User: The target is the probable Fe(2+)-trafficking protein of Acinetobacter baumannii.

Target sequence: MSRQVFCRKYQKEMEGLDFAPFPGAKGQEFFENVSKQAWQEWLQHQTTLINEKRLNVFEPEAKKFLEEQREKFFNNDESVEKAEGWKPE

Starting minibinder, 93 residues: SEKERVELAKEFVEMQAGDAEYQAKTILRKSKRRSRRLRRRLRRAIRRAARFRAAVGAAKSLDELQRLLRRIQRLKRRVRRLKRIFKRLARAS

Structure prediction before any mutation:
């Protein structure tokens, strides 16, 4: 039986993640408030941003940009960077 | 500081291991019990992803994290290959 969470992005009860996506308070926040589907969509979007903008994920500036985009994505902010041509698998 | 950079990088690398684990678990849940070889490879991938997640938590340098990331990316490619096998088996049944 999968656990259910009220997904912040889709504003309804949906299957949640099996475990926190990363350690710490923010990872626990996503574990409790974001559906498995929404998180997977973010990961696909994140990969596209990294590739199209040629980001070095070990650099602090790239980390800051990705964190900003993550918050916009999960707040359904229209200013989130769109990856033109991106198609989910 | 390097310690700060290591901790920031851990977040991203751990997310990649978690994605591999999640993808393999999703395929395993959908697979038929008669697909014993596929299911065994998926369980092995799940265990390996969990071990990578633990190793990321213990990492103390960017070099360790880079090596782990390369291994995790290789695991993700293997899981994608298993997903294609699953799709072919599902279509043939």
């Amino acid at each position: 039986m999968s656990r259910q969470v009220f997904c912040r992005k889709y504003q309804k009860e949906m299957e949640g993640l099996d475990f926190a996506p990363f350690p710490g308070a923010k990872g626990q926040e996503f574990f409790e408030n974001v559906s498995k589907q929404a998180w997977q969509e973010w990961l696909q979007h994140q990969t596209t941003l990294i590739n199209e903008k040629r980001l070095n994920v070990f650099e602090p500036e790239a980390k800051k940009f990705l964190e900003e985009q993550r918050e916009k994505f999960f707040n359904n902010d229209e200013s989130v960077e769109k990856a033109e041509g991106w198609k989910p698998e | 500081s390097e310690k700060e950079r290591v901790e920031l990088a851990k977040e991203f690398v751990e997310m990649q291991a978690g994605d591999a684990e999640y993808q393999a678990k999703t395929i395993l849940r959908k697979s038929k019990r008669r697909s014993r070889r596929l299911r065994r490879r998926l369980r092995r991938a799940i265990r390996r992803a969990a071990r990578f997640r633990a190793a990321v938590g213990a990492a103390k340098s960017l070099d360790e994290l880079q090596r782990l990331l390369r291994r995790i990316q290789r695991l993700k490619r293997r899981v994608r290959r298993l997903k294609r096998i699953f799709k072919r088996l599902a279509r043939a049944s």

How does this design sit on the target?

Model: Mostly through its first helix. Binder F12 lies against target Q46, I50 and V57, and binder M15 against target F22, W39 and L43. Binder A9 joins Q66 and L69 of the third helix around F58, a target loop residue. All structures and binding effects here are computed, and would need experiments to confirm them. Each mutant is compared with the reference, the best design so far.

User: What happens with E to V at position 11 and Y to L at position 22?

Model: In the first helix, E11 touches target F22 and forms salt bridges with target K63 and R70, while Y22 rests on target K36 and Q40. The modelled interface deteriorates, and the mutant cannot be placed reliably. Losing the salt bridges may contribute, though the two mutations cannot be separated.

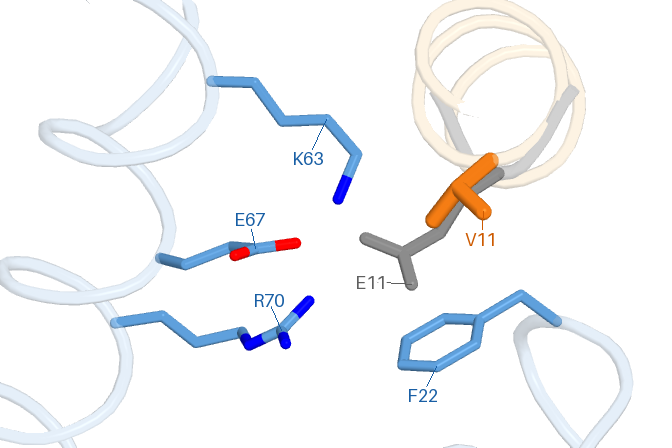
E to V at position 11 near target F22, K63, E67 and R70, with the old side chain gray, the new one orange and target residues blue. These views use one predicted model apiece and draw its polar contacts as dashes; the text goes by what most predictions agree on, which may be fewer bonds.

User: And E to R at position 11 with Y to F at position 22?

Model: Besides its positive partners, E11 has the acidic target E67 nearby, and Y22 again starts against target K36 and Q40. This pair is inferior by the score, with no dependable pose. Arginine could suit E67, but repulsion from K63 and R70 may outweigh that.

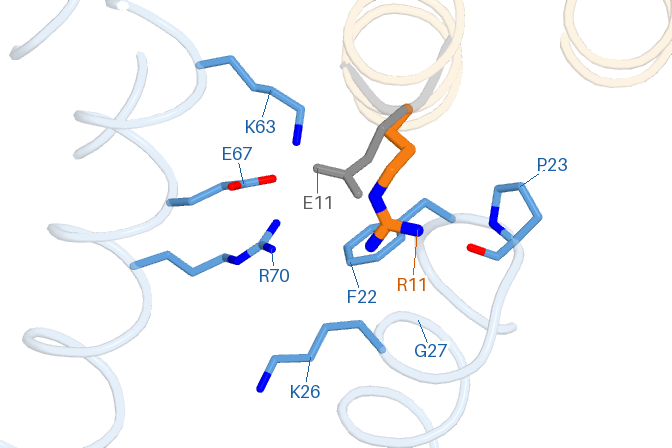
E to R at position 11, overlaid on the reference pose near target F22, K63, E67 and R70.

User: What about Y to E at position 22 with R to I at position 53?

Model: Y22 contacts target K36 and Q40, and R53, in the second helix, leans on target F19. Together the mutations are predicted to impair binding. The pose is uncertain, so either could be responsible.

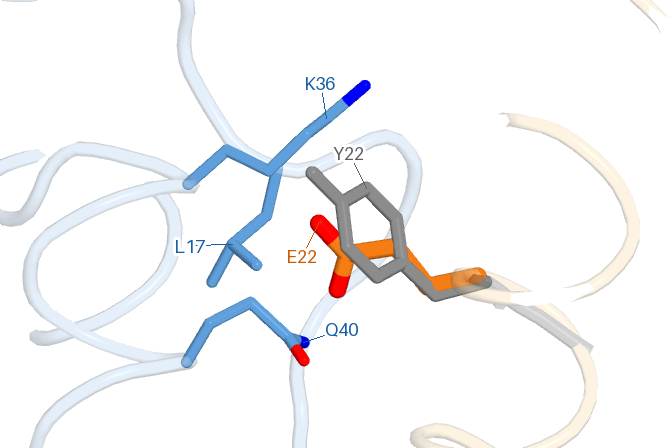
Y to E at position 22, overlaid on the reference pose beside target L17, K36 and Q40.

User: How does E to R at position 21 fare?

Model: E21, in the first helix, lies against target F19. The charge reversal is predicted to destabilize the complex. No trustworthy pose emerges to explain why.

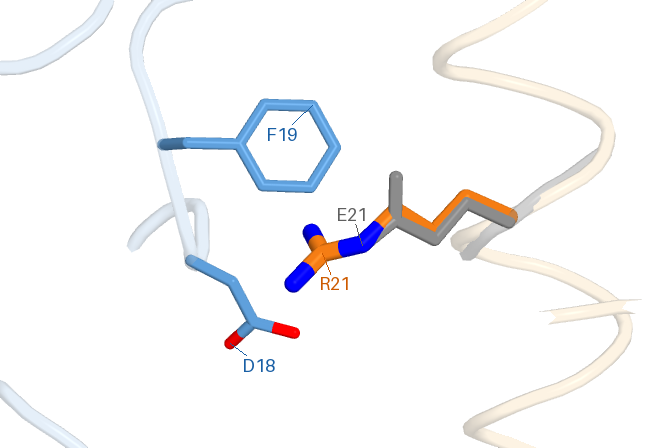
E to R at position 21, overlaid on the reference pose by target D18 and F19.

User: And K to Y at position 25?

Model: K25, one helical turn along, only grazes target D18 and F19. By the score, tyrosine is inferior. Its placement is unresolved, but a bulky ring may fit poorly beside this loop.

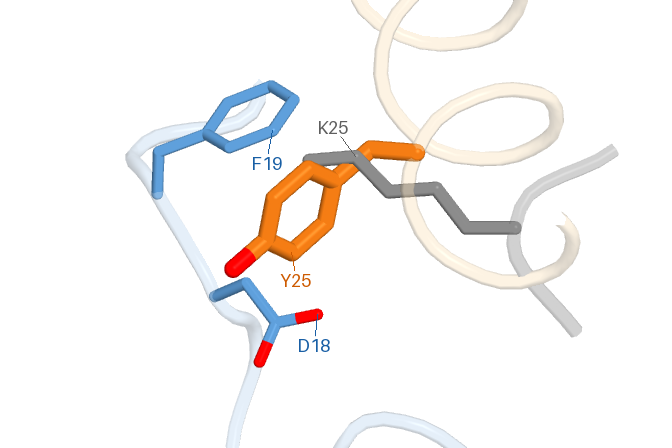
K to Y at position 25, with target D18 and F19.

User: What of L to I at position 62 with Q to K at position 66?

Model: Both sit in the third helix, where L62 brushes target F58 and Q66 rests against it. The modelled interface improves, and this mutant becomes the reference. Binder I62, K66 and V13 now all contact F58. Binder R5 gains a salt bridge to target E59 and binder Y22 a hydrogen bond to target K36, while binder R53 leaves target F19. A snugger enclosure of F58 is the likely benefit of the pair.

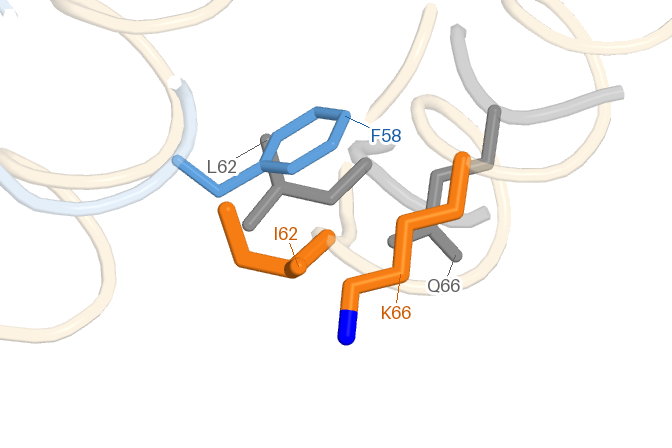
L to I at position 62 and Q to K at position 66, around target F58.

User: What follows from R to M at position 5 and L to T at position 69?

Model: R5, early in the first helix, pairs with target E59 and touches target P60, and L69 covers target F58. These mutations are predicted to impair binding severely, leaving no reliable pose. Removing a salt bridge while putting a smaller, polar residue beside F58 could undermine this whole patch.

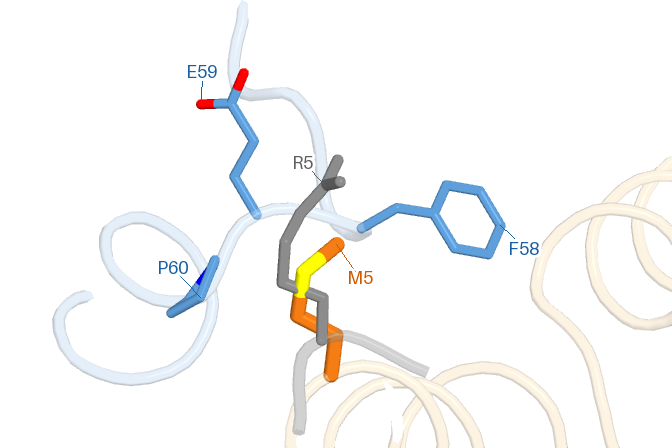
R to M at position 5, near target F58, E59 and P60.

User: And E to D at position 11 with Q to R at position 23?

Model: In the reference, E11 contacts target F22 and bridges to target K63, while first-helix Q23 hydrogen-bonds to target Q40. The modelled interface deteriorates. The pose is unsettled, but aspartate may be too short to keep glutamate's contacts, or arginine may fit poorly at Q40.

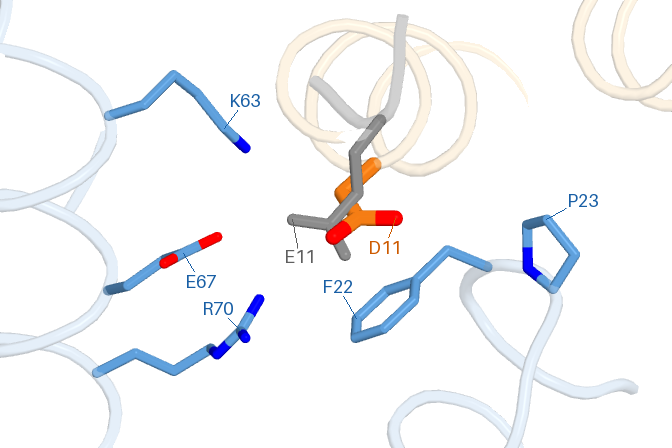
E to D at position 11, among target F22, K63, E67 and R70.

User: What does E to Y at position 14 do?

Model: E14, in the first helix, touches target P23. Tyrosine is predicted to stabilize the complex and is carried forward. It spreads across target P21, F22 and P23, probably because an aromatic face suits proline and phenylalanine rings. Binder M15 regains contact with target L43, although the binder loses its R5 salt bridge and a contact between its K25 and target F19.

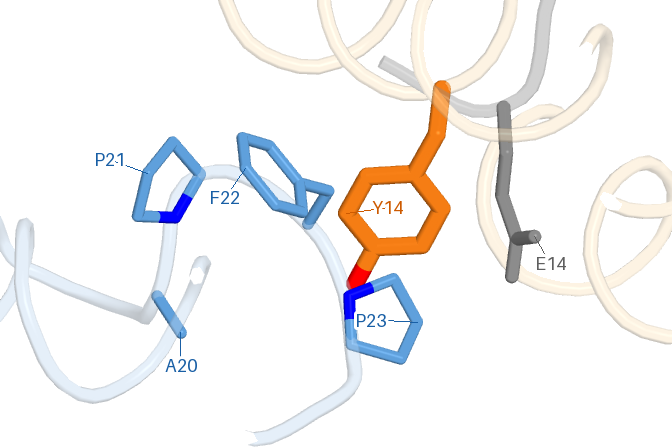
E to Y at position 14, beside target P21, F22 and P23.

User: How about I to W at position 62?

Model: I62 is part of the binder's cradle for target F58. The mutant is inferior by the score. Tryptophan still reaches F58, but binder V13 no longer does, suggesting that the large ring disturbs the shared fit.

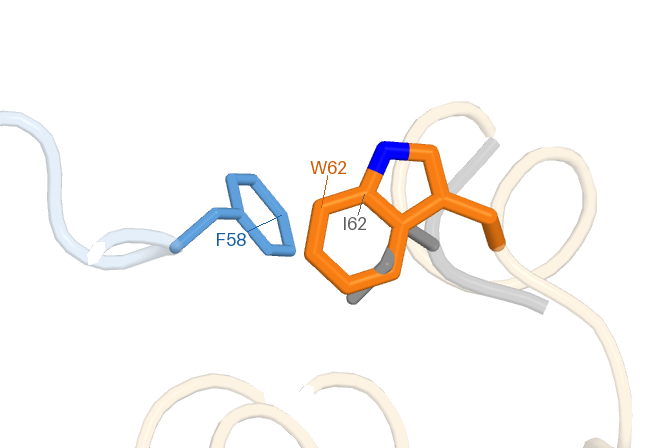
I to W at position 62, next to target F58.

User: And V to R at position 13 with K to R at position 66?

Model: V13 and K66 meet target F58 from the first and third helices. Here the modelled interface deteriorates sharply. R13 touches F58, but R66 holds no consistent target contact, and binder F12 loses target Q46. A long, charged residue at position 13 may crowd this nonpolar site, though both mutations could contribute.

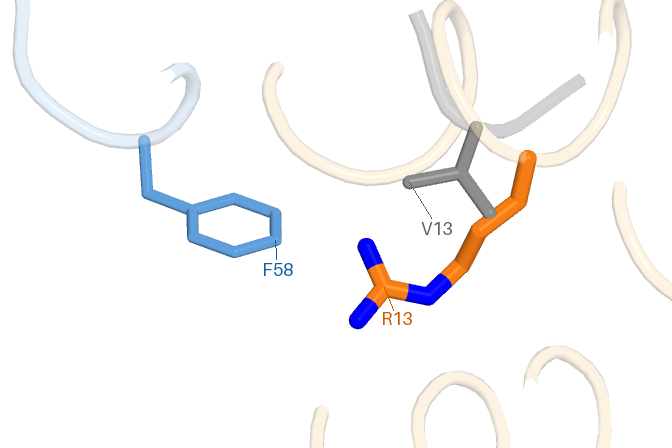
V to R at position 13, with target F58.

User: What about R to L at position 29?

Model: R29, in the first helix, sits near the similarly charged target K36. The score is essentially unchanged, so the reference stays. Leucine makes no lasting contact with the target, and relieving the repulsion apparently matters little.

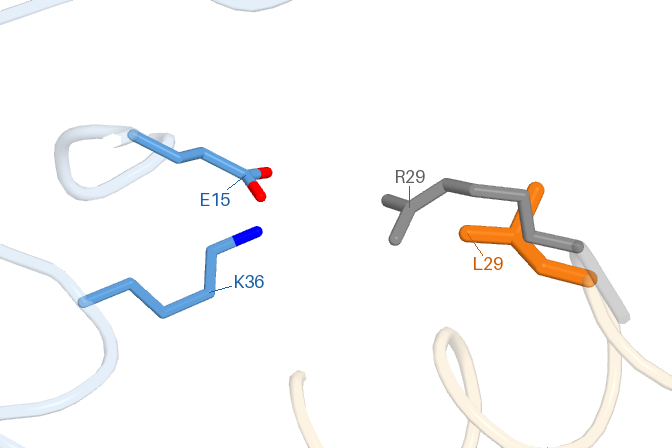
R to L at position 29, with target E15 and K36.

User: And V to W at position 13?

Model: V13 sets a small nonpolar side chain against target F58. Tryptophan is predicted to destabilize the complex greatly. It loses F58 and only skims target V57. As with arginine, the likely problem is too much bulk.

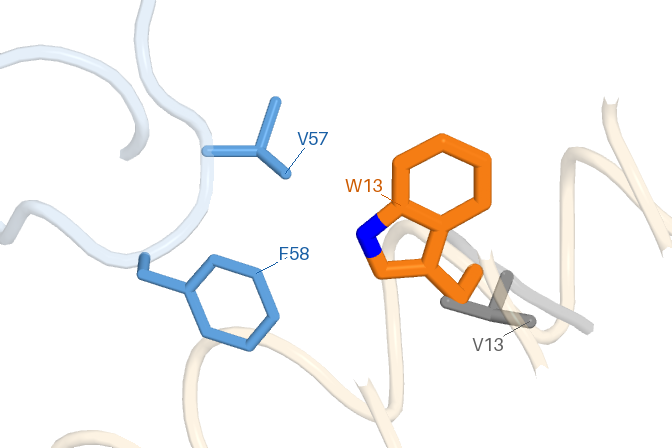
V to W at position 13, near target V57 and F58.

User: What happens with M to I at position 15?

Model: M15 occupies the hydrophobic patch of target F22, W39 and L43. Isoleucine is superior by the score and enters the reference. It keeps those partners, and the hydrogen bond from binder Q23 to target Q40 returns. The contacts explain little, but a less flexible side chain may sit more steadily here.

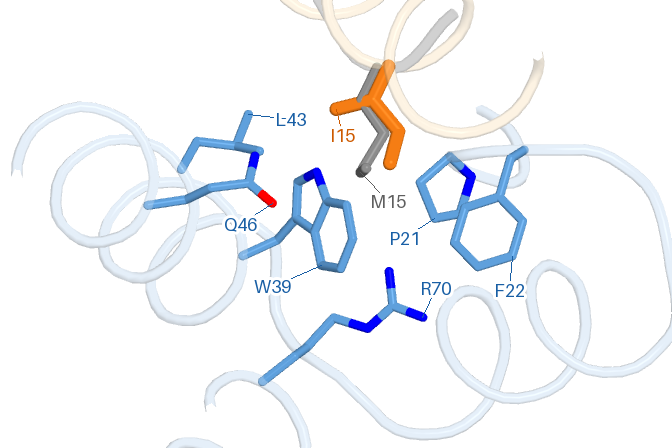
M to I at position 15, among target F22, W39 and L43.

User: What about Y to E at position 22 by itself?

Model: Y22 now rests against target K36. The mutation is predicted to improve binding and is kept. E22 forms a salt bridge with K36, lies along target L17, D18 and F19, and hydrogen-bonds to the D18 backbone. Binder R29 gains a salt bridge to D18 and binder R5 a hydrogen bond to the target F58 backbone, while binder Q23 loses its bond. These gains seem to outweigh the nearby negative charge of D18. The earlier mutant with E22 also changed R53 and had a different background, either of which could explain the contrast.

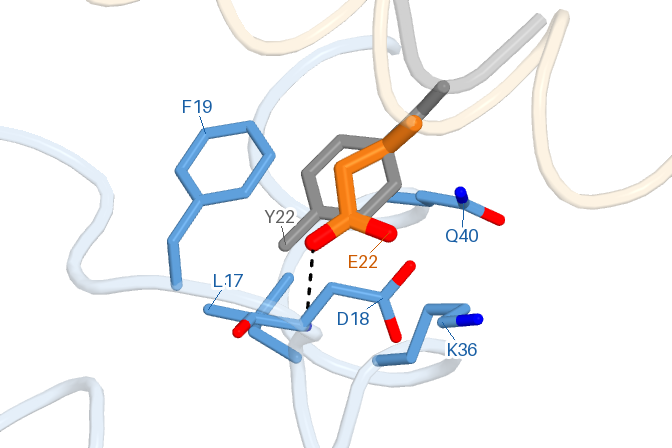
Y to E at position 22, with target L17, D18, F19 and K36.

User: And E to R at position 21 with K to S at position 25?

Model: E21 contacts target F19, while K25 only just reaches target D18 and F19. The modelled interface improves, making this the reference. Both new residues touch F19, and S25 hydrogen-bonds to D18. Binder E22 adds a bond to the F19 backbone, and binder L8 and E11 pack against target P60 and K63, respectively. Binder R5 loses its backbone bond, binder V13 leaves target F58, and binder Y14 leaves target P21. Small serine may let the loop approach more closely than tyrosine would. R21 alone is unfavorable in the starting design, but the background differs, so serine cannot take sole credit.

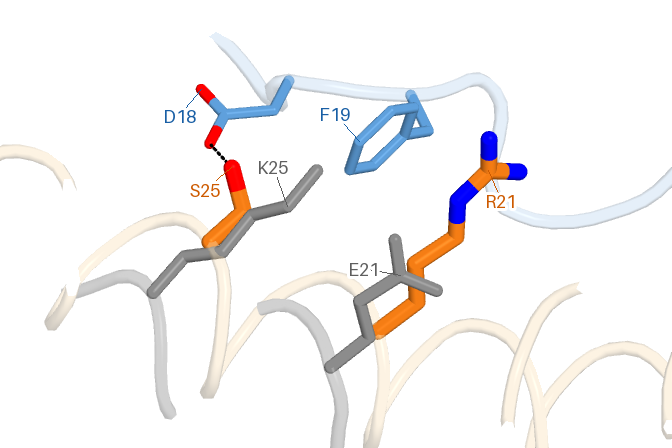
E to R at position 21 and K to S at position 25, beside target D18 and F19.

User: Which design is best overall?

Model: This last reference, which is far superior to the start by the score and has a confidently predicted interface. It carries Y14, I15, R21, E22, S25, I62 and K66.

Final sequence: SEKERVELAKEFVYIQAGDAREQASTILRKSKRRSRRLRRRLRRAIRRAARFRAAVGAAKSIDELKRLLRRIQRLKRRVRRLKRIFKRLARAS

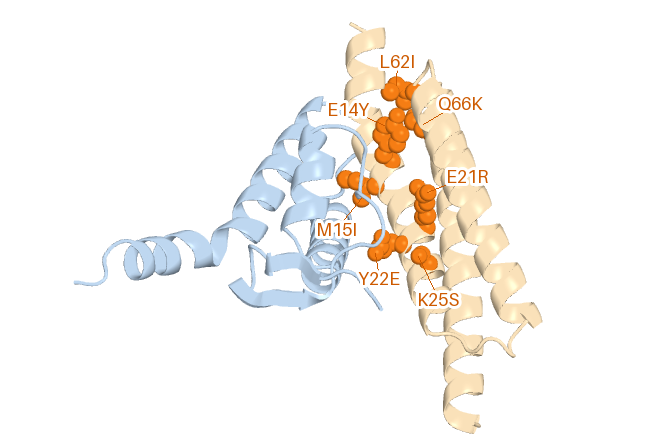
The whole final complex, with the target pale blue, the binder pale orange and side chains that differ from the start as orange spheres.

User: What does this target want from a binder?

Model: The predictions favor enclosing target F58 with binder A9, I62, L65, K66 and L69, while keeping position 13 small. Along the first helix, they favor F12 against target I50 and V57, an aromatic ring at 14 over target F22 and P23, and a branched hydrophobic residue at 15 against target F22 and W39.

Around these, the favored polar contacts are binder R5 with target E59, binder E11 with target K63 and R70, and binder E22 with target K36 and the backbone of target D18 and F19. A small hydrogen-bonding residue at binder position 25, seen together with R21, appears to suit that same loop.

The predictions argue against tryptophan at binder positions 13 and 62 and tyrosine at 25. Less certainly, because the evidence comes from paired mutations, they also discourage arginine at 13 and replacing binder R5, E11 or L69.